Researcher: The target is a chemotaxis phosphatase CheX-like domain-containing protein: MSVEQISATLQTAMTEVLESMCFILPGEPVDMAAFAGEPWMEHTLTFHGPEEGRFGIRAPRPVAVRIASDFLGEDPVDLSEQQVGEVMNELANMVCGNVLGHCYHDHAFALTSPTMMNPVTQEQGAQFDWEEGVLVAWVKTY

The starting design is an 84-residue minibinder: MLRVTVRAGGVEFERVYEVRFQEQLLFVFPRARRAVPLDRKTIREAWEKLKEAYDAIRAGAERATVTVTDEDGNTLTITLEPVD

Co-folded model of the target and the binder:
């Protein structure tokens, strides 16, 4: 599978998950200066089957808080760090499962439980942009 | 092959396709929201139930149905049926 096919599949997967569960639609890229100095959150898992590898998502922390707020339907001030992390883990599961479903129609995979990665990686992937945020997803096969 | 039937707001949609991962079922929610204004809480409930329905299909059930109703009485029904 080519880099372009992987990137397109990652973009599609992020779109389907964010629209379905968070009511987030793609839009004009956010001005990244808004997140200058903000730490990023990254959540990763491994998958095992016909292909083996790692999958991850990452976003600036304020964006991750907004995603969790949208996912749960709760005000950001009412969210704990644990809730934000749990939503990001679920998001990683959902995007990864969607990617694998698109790429490997005839095969089953086992996914490890996602965990927060610290420090964040520099893995290259696909970027989903909207007016209030950005989400990056990446996949690396062994 | 799986027949996925969605009923919402007097509208019915059906898709028959290969489903290997439960996340391939997420398409039902944007489609349902075009017919009825379901909120995030109701969508999240429906998704949890849909995952259980898919697990039942994978375990051998011939049919599984999910029904959720929001606070306004709007109903979403999703039926999964294996087909050849």
């Amino acid at each position: 599978m080519s880099v372009e096919q992987i990137s397109a599949t990652l973009q599609t997967a992020m779109t389907e998950v964010l629209e379905s569960m968070c009511f987030i639609l793609p839009g004009e890229p956010v001005d990244m200066a808004a997140f200058a100095g903000e730490p990023w959150m990254e959540h990763t898992l491994t998958f095992h089957g016909p292909e083996e590898g790692r999958f991850g998502i990452r976003a600036p922390r304020p964006v991750a808080v907004r995603i969790a707020s949208d996912f749960l339907g709760e005000d950001p001030v009412d969210l704990s760090e644990q809730q934000v992390g749990e939503v990001m883990n679920e998001l990683a599961n959902m995007v990864c499962g969607n990617v694998l479903g698109h790429c490997y129609h005839d095969h089953a995979f086992a996914l490890t439980s996602p965990t927060m990665m610290n420090p964040v990686t520099q893995e290259q992937g696909a970027q989903f942009d909207w007016e209030e945020g950005v989400l990056v997803a990446w996949v690396k096969t062994y | 092959m799986l027949r996925v039937t969605v009923r919402a707001g007097g509208v019915e949609f059906e898709r028959v396709y290969e489903v290997r991962f439960q996340e391939q079922l997420l398409f039902v929610f944007p489609r349902a929201r075009r017919a009825v204004p379901l909120d995030r809480k109701t969508i999240r409930e429906a998704w949890e139930k849909l995952k259980e329905a898919y697990d039942a299909i994978r375990a051998g059930a011939e049919r599984a149905t999910v029904t959720v109703t929001d606070e306004d009485g709007n109903t979403l029904t999703i039926t999964l049926e294996p087909v050849d």

What does the site look like?

Modeller: The target offers hydrophobic side chains, including Met21, Phe23, Phe71 and Met94. Its helical Gly97 and Gly101 lie near Leu100 and a loop running from Tyr104 to Phe109. All structures and binding effects here are computed, not measured, and may be mistaken.

Researcher: In the first round, is the Ile43Val variant a stronger binder than the starting design, our baseline?

Modeller: No, it is predicted to be equivalent. The mutation trims a carbon from a side chain in binder helix 2. Neither version docks convincingly, and the baseline stays.

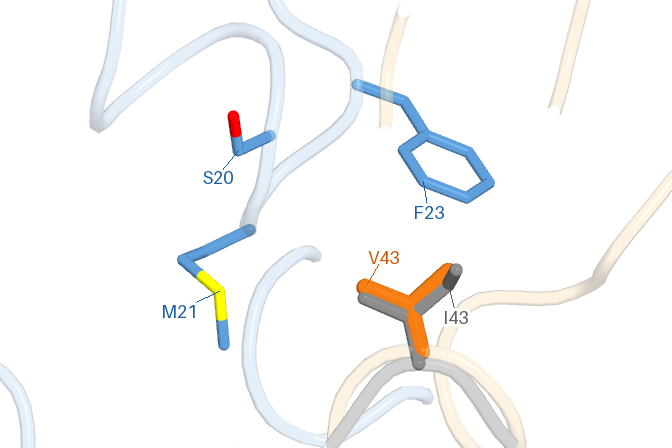
Ile43Val near target Ser20, Met21 and Phe23, with the old side chain gray, the new one orange and target residues blue. Dashes in these pictures mark polar contacts in a single prediction; the text goes by what most predictions agree on, which may be fewer bonds.

Researcher: Do Gln24Leu and Lys51Gln leave binding unchanged?

Modeller: No, predicted binding goes down. Binder helix 1 loses an amide and helix 2 a positive charge, but without a reliable pose, contacts cannot explain the decline.

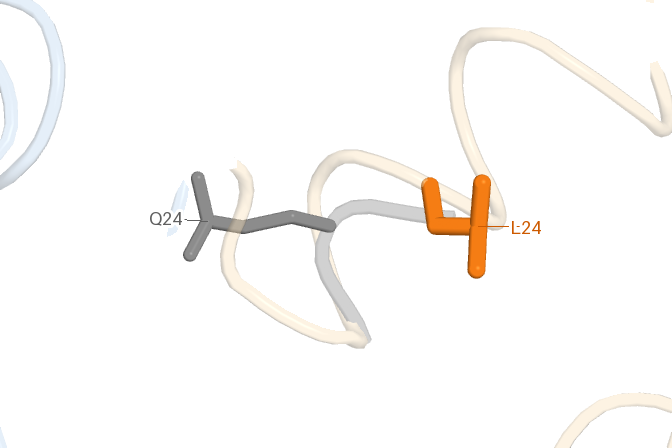
Gln24Leu, with the old binder laid onto the new pose.

Researcher: Could Glu23Arg with Phe29Met boost affinity?

Modeller: No, the pair is expected to reduce it. It reverses a charge and removes an aromatic ring in binder helix 1, and the binder's placement remains uncertain.

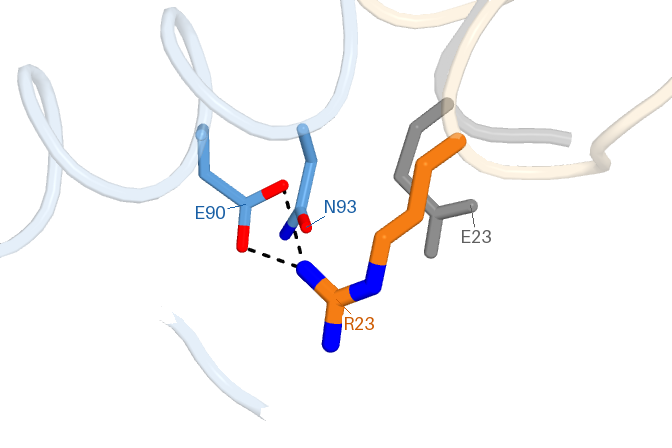
Glu23Arg near target Glu90 and Asn93, with the old binder laid onto the new pose.

Researcher: Do Gln24Asn and Arg44Glu make a stronger binder?

Modeller: No, a weaker one in the prediction. An amide side chain shortens in binder helix 1 and a charge flips in helix 2, with no dependable interface to interpret.

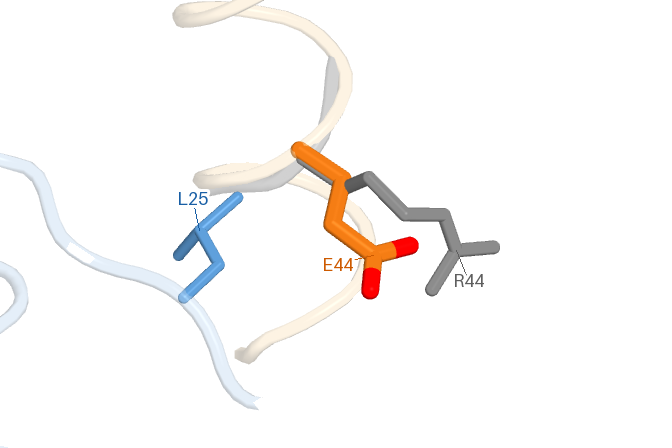
Arg44Glu near target Leu25, with the old binder laid onto the new pose.

Researcher: Is binding unchanged by Leu38Lys and Arg40Leu?

Modeller: No, computed binding falls. A binder loop gains a positive charge while helix 2 trades one for a hydrophobic group. Docking is still unresolved, and the starting design remains the baseline.

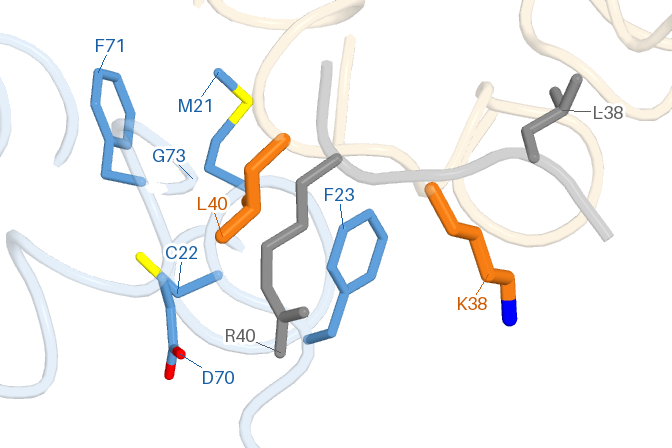
Arg40Leu and Leu38Lys with target Phe23, Asp70 and Phe71.

Researcher: Could Phe21Met with Leu38Phe boost binding?

Modeller: Yes, the predicted gain is large, and both enter the baseline. A defined pose appears, with binder Met21, in a loop, resting against target Gly97, Leu100, Gly101, Ala108 and Phe109. Glycines leave room on a helix surface, and flexible methionine may fit there better than a rigid ring. Binder Phe38, also in a loop, only grazes target Phe23. The contacts point toward Met21, but this round cannot separate the two.

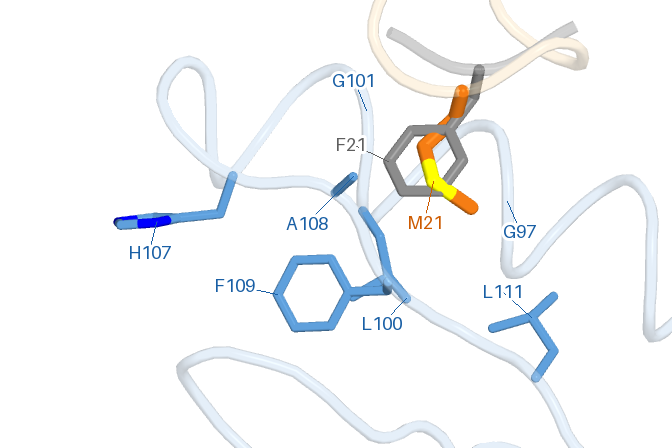
Phe21Met among target Gly97, Leu100, Gly101, Ala108 and Phe109.

Researcher: Is the variant with Arg20Tyr and Gln24Leu stronger than this baseline?

Modeller: No, it is predicted to be far weaker, with no clear pose. In the baseline, binder loop residue Arg20 hydrogen-bonds to the backbone of target His105, forms a salt bridge with Asp106 and touches His107. Binder Gln24 lies against target Gly101. Tyrosine cannot keep that salt bridge, though either mutation could be responsible.

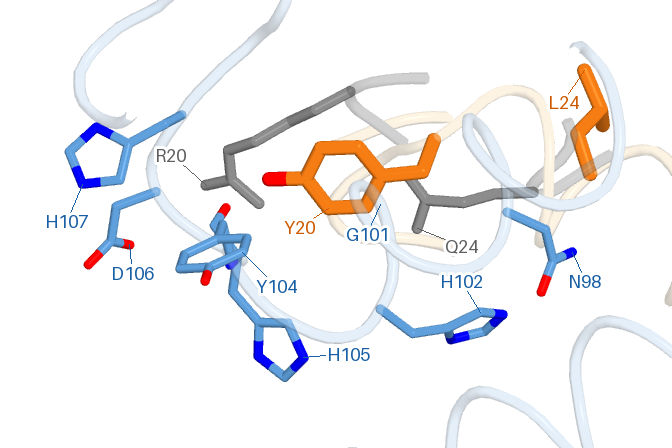
Arg20Tyr and Gln24Leu laid onto the earlier pose, near target Gly101, His105 and Asp106.

Researcher: Do Pro30Lys and Arg33Val leave binding as it is?

Modeller: No, modelled binding drops sharply and docking becomes uncertain. In the baseline's helix 1, Pro30 sits against target Glu19 and Ser20, and Arg33 against target Phe23. Lysine may crowd the first spot, or valine may be too short for the second.

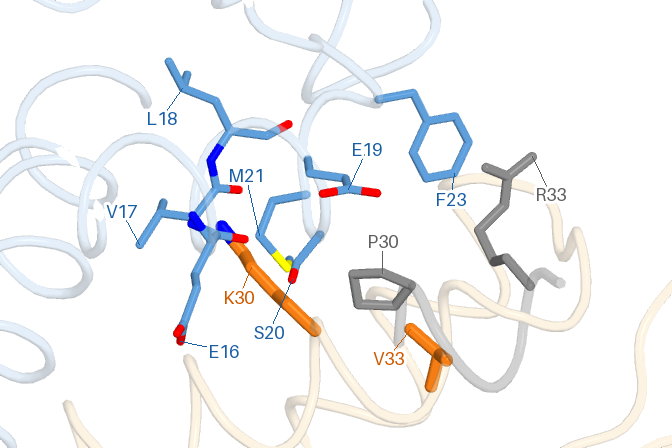
Pro30Lys and Arg33Val laid onto the earlier pose, near target Glu19, Ser20 and Phe23.

Researcher: Could Phe27Asn raise affinity?

Modeller: Yes, it is expected to, and it is carried forward. In binder helix 1, Phe27 has no consistent target contact, while Asn27 brushes target Glu16 and Ser20. Neighbouring binder Leu26 gains packing against target Met21 and Met94, so removing the bulky ring may let the helix seat better.

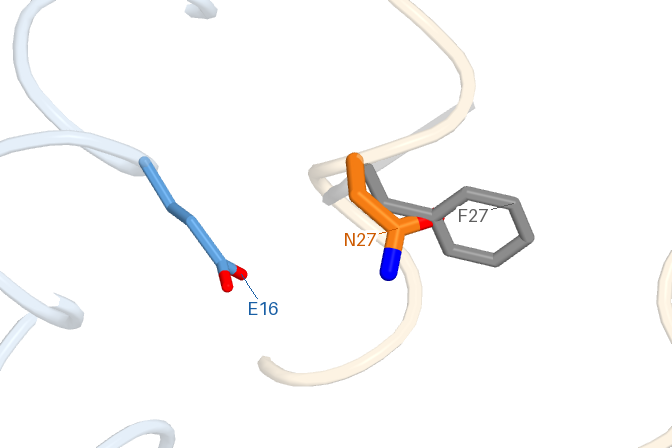
Phe27Asn beside target Glu16.

Researcher: Do Ile43Val and Arg44His give a stronger binder?

Modeller: Yes, stronger by prediction, and both join the baseline. In binder helix 2, Val43 keeps isoleucine's contact with target Phe23. Arg44 packs against target Phe71 and Leu72 and hydrogen-bonds to their backbone, whereas His44 bonds to the backbone of target Met21 and touches that residue and Phe71. Binder Arg40 also gains contact with target Gly73. The compact ring may suit this spot, although the mutations come together here.

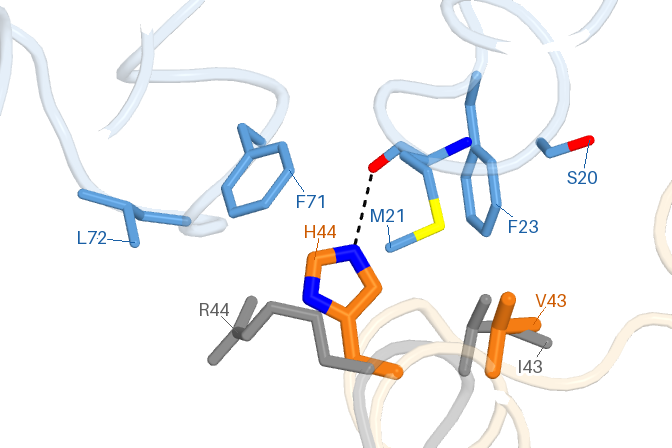
Arg44His and Ile43Val with target Met21, Phe23, Phe71 and Leu72.

Researcher: Does Glu23Tyr leave binding unchanged?

Modeller: No, predicted binding goes down. In binder helix 1, both residues contact target Met94, Gly97 and Asn98, and hydrogen-bond to Asn98 through their own backbone. Tyrosine also reaches target Asn93, so the contacts do not explain the loss. Its bulk or the missing charge may matter.

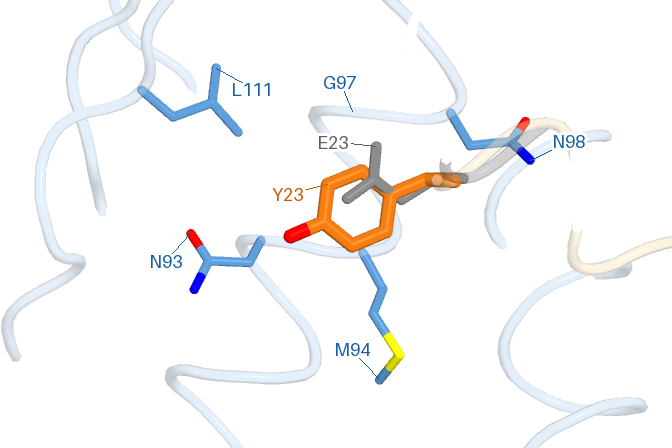
Glu23Tyr with target Asn93, Met94, Gly97 and Asn98.

Researcher: Could Arg15Glu with Glu18Pro boost binding?

Modeller: No, binding is expected to stay about level, so neither is kept. Binder position 15, in strand 2, makes no lasting target contact either way. In the binder loop, Pro18 skims target His105, which Glu18 does not steadily touch. Binder Leu26 loses its backbone hydrogen bond to target Ser20 without evident net cost.

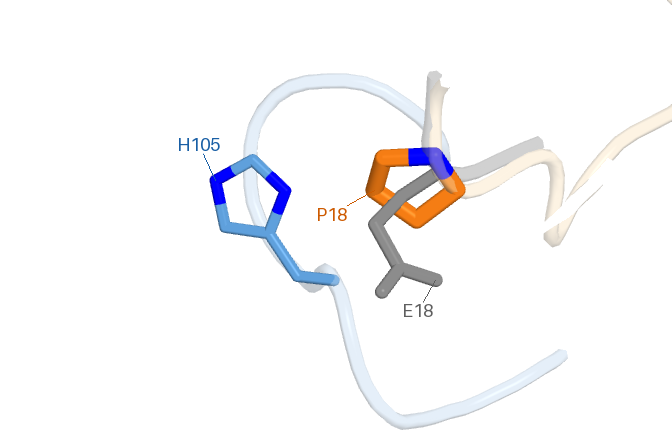
Glu18Pro beside target His105.

Researcher: Is the Gln24Ser variant stronger than the baseline?

Modeller: No, it is modelled as far weaker, and it no longer docks reliably. Gln24, in binder helix 1, covers target Gly101. Glycine has no side chain to meet a partner, so serine is probably too short to close the gap.

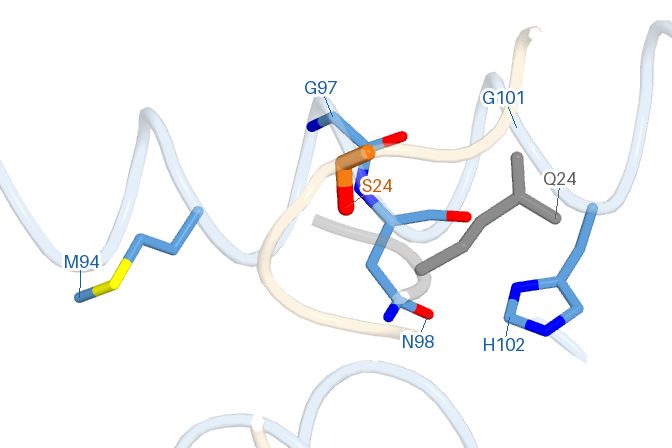
Gln24Ser laid onto the earlier pose, near target Asn98, Gly101 and His102.

Researcher: Does binding hold steady with Glu18Pro and Glu23Tyr together?

Modeller: No, computed binding falls steeply. Binder Pro18 gains packing against target His105, and Tyr23 again keeps glutamate's contacts while adding target Asn93. The contacts do not reveal why this fares worse than Glu23Tyr alone.

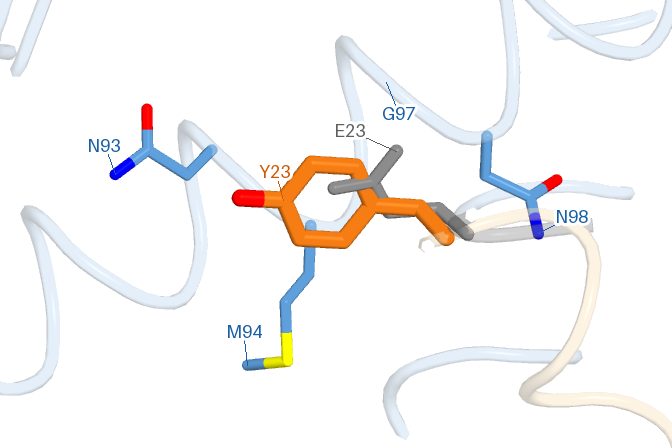
Glu23Tyr near target Asn93, Met94, Gly97 and Asn98.

Researcher: Could Met21Asn improve the binder's affinity?

Modeller: No, it is predicted to reduce it greatly, leaving no trustworthy pose. The binder's loop methionine fills the patch formed by target Gly97, Leu100, Gly101, Ala108 and Phe109. Shorter, polar asparagine probably cannot fill it, and burying an amide without hydrogen-bond partners is costly.

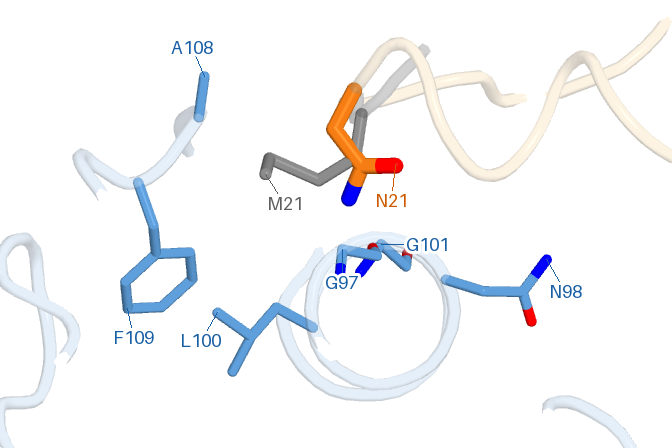
Met21Asn laid onto the earlier pose, near target Gly97, Leu100 and Phe109.

Researcher: Do Glu23Tyr and His44Arg make a stronger binder?

Modeller: No, a far weaker one in the prediction. Binder Tyr23 adds target Asn93 as before, and Arg44 leaves the backbone of target Met21 for that of Phe71 and Leu72. New salt bridges, from binder Arg40 to target Asp70 and binder Lys51 to target Glu90, do not compensate. The loss exceeds that of Glu23Tyr alone, suggesting that histidine suits position 44 better.

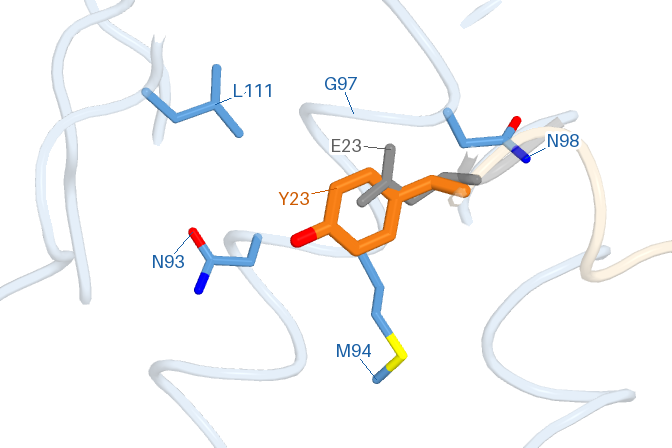
Glu23Tyr among target Asn93, Met94, Asn98 and Leu111.

Researcher: Which design comes out best overall?

Modeller: The one carrying Phe21Met, Phe27Asn, Leu38Phe, Ile43Val and Arg44His, which has a confidently modelled interface and is predicted to bind far better than the start: MLRVTVRAGGVEFERVYEVRMQEQLLNVFPRARRAVPFDRKTVHEAWEKLKEAYDAIRAGAERATVTVTDEDGNTLTITLEPVD

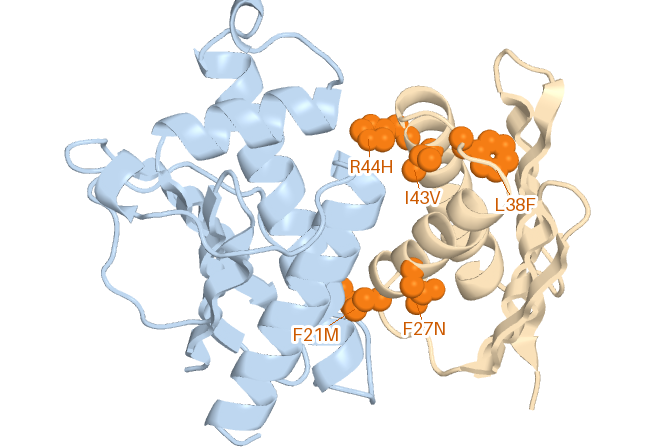
The final complex, with the target pale blue, the binder pale orange and side chains that differ from the start as orange spheres.

Researcher: What does this target want from a binder?

Modeller: The predictions favor covering the target's Gly97 and Gly101 surface with a flexible hydrophobic methionine at binder position 21 and a side chain with glutamine's reach at 24. Along binder helix 1, they prefer glutamate to tyrosine at 23 and asparagine to phenylalanine at 27, with hydrophobic Leu26 against target Met21 and Met94. In helix 2, they favor histidine at 44, hydrogen-bonded to the backbone of target Met21. Binder Trp47 rests on that same methionine, while Arg40 and Val43 meet target Phe23.

They also support keeping binder Arg20 by target His105 and Asp106, Pro30 by target Glu19 and Ser20, and Arg33 by target Phe23, though that evidence comes from paired mutations. They argue against short polar residues at binder positions 21 and 24, and against assuming that an extra contact or salt bridge makes a better design.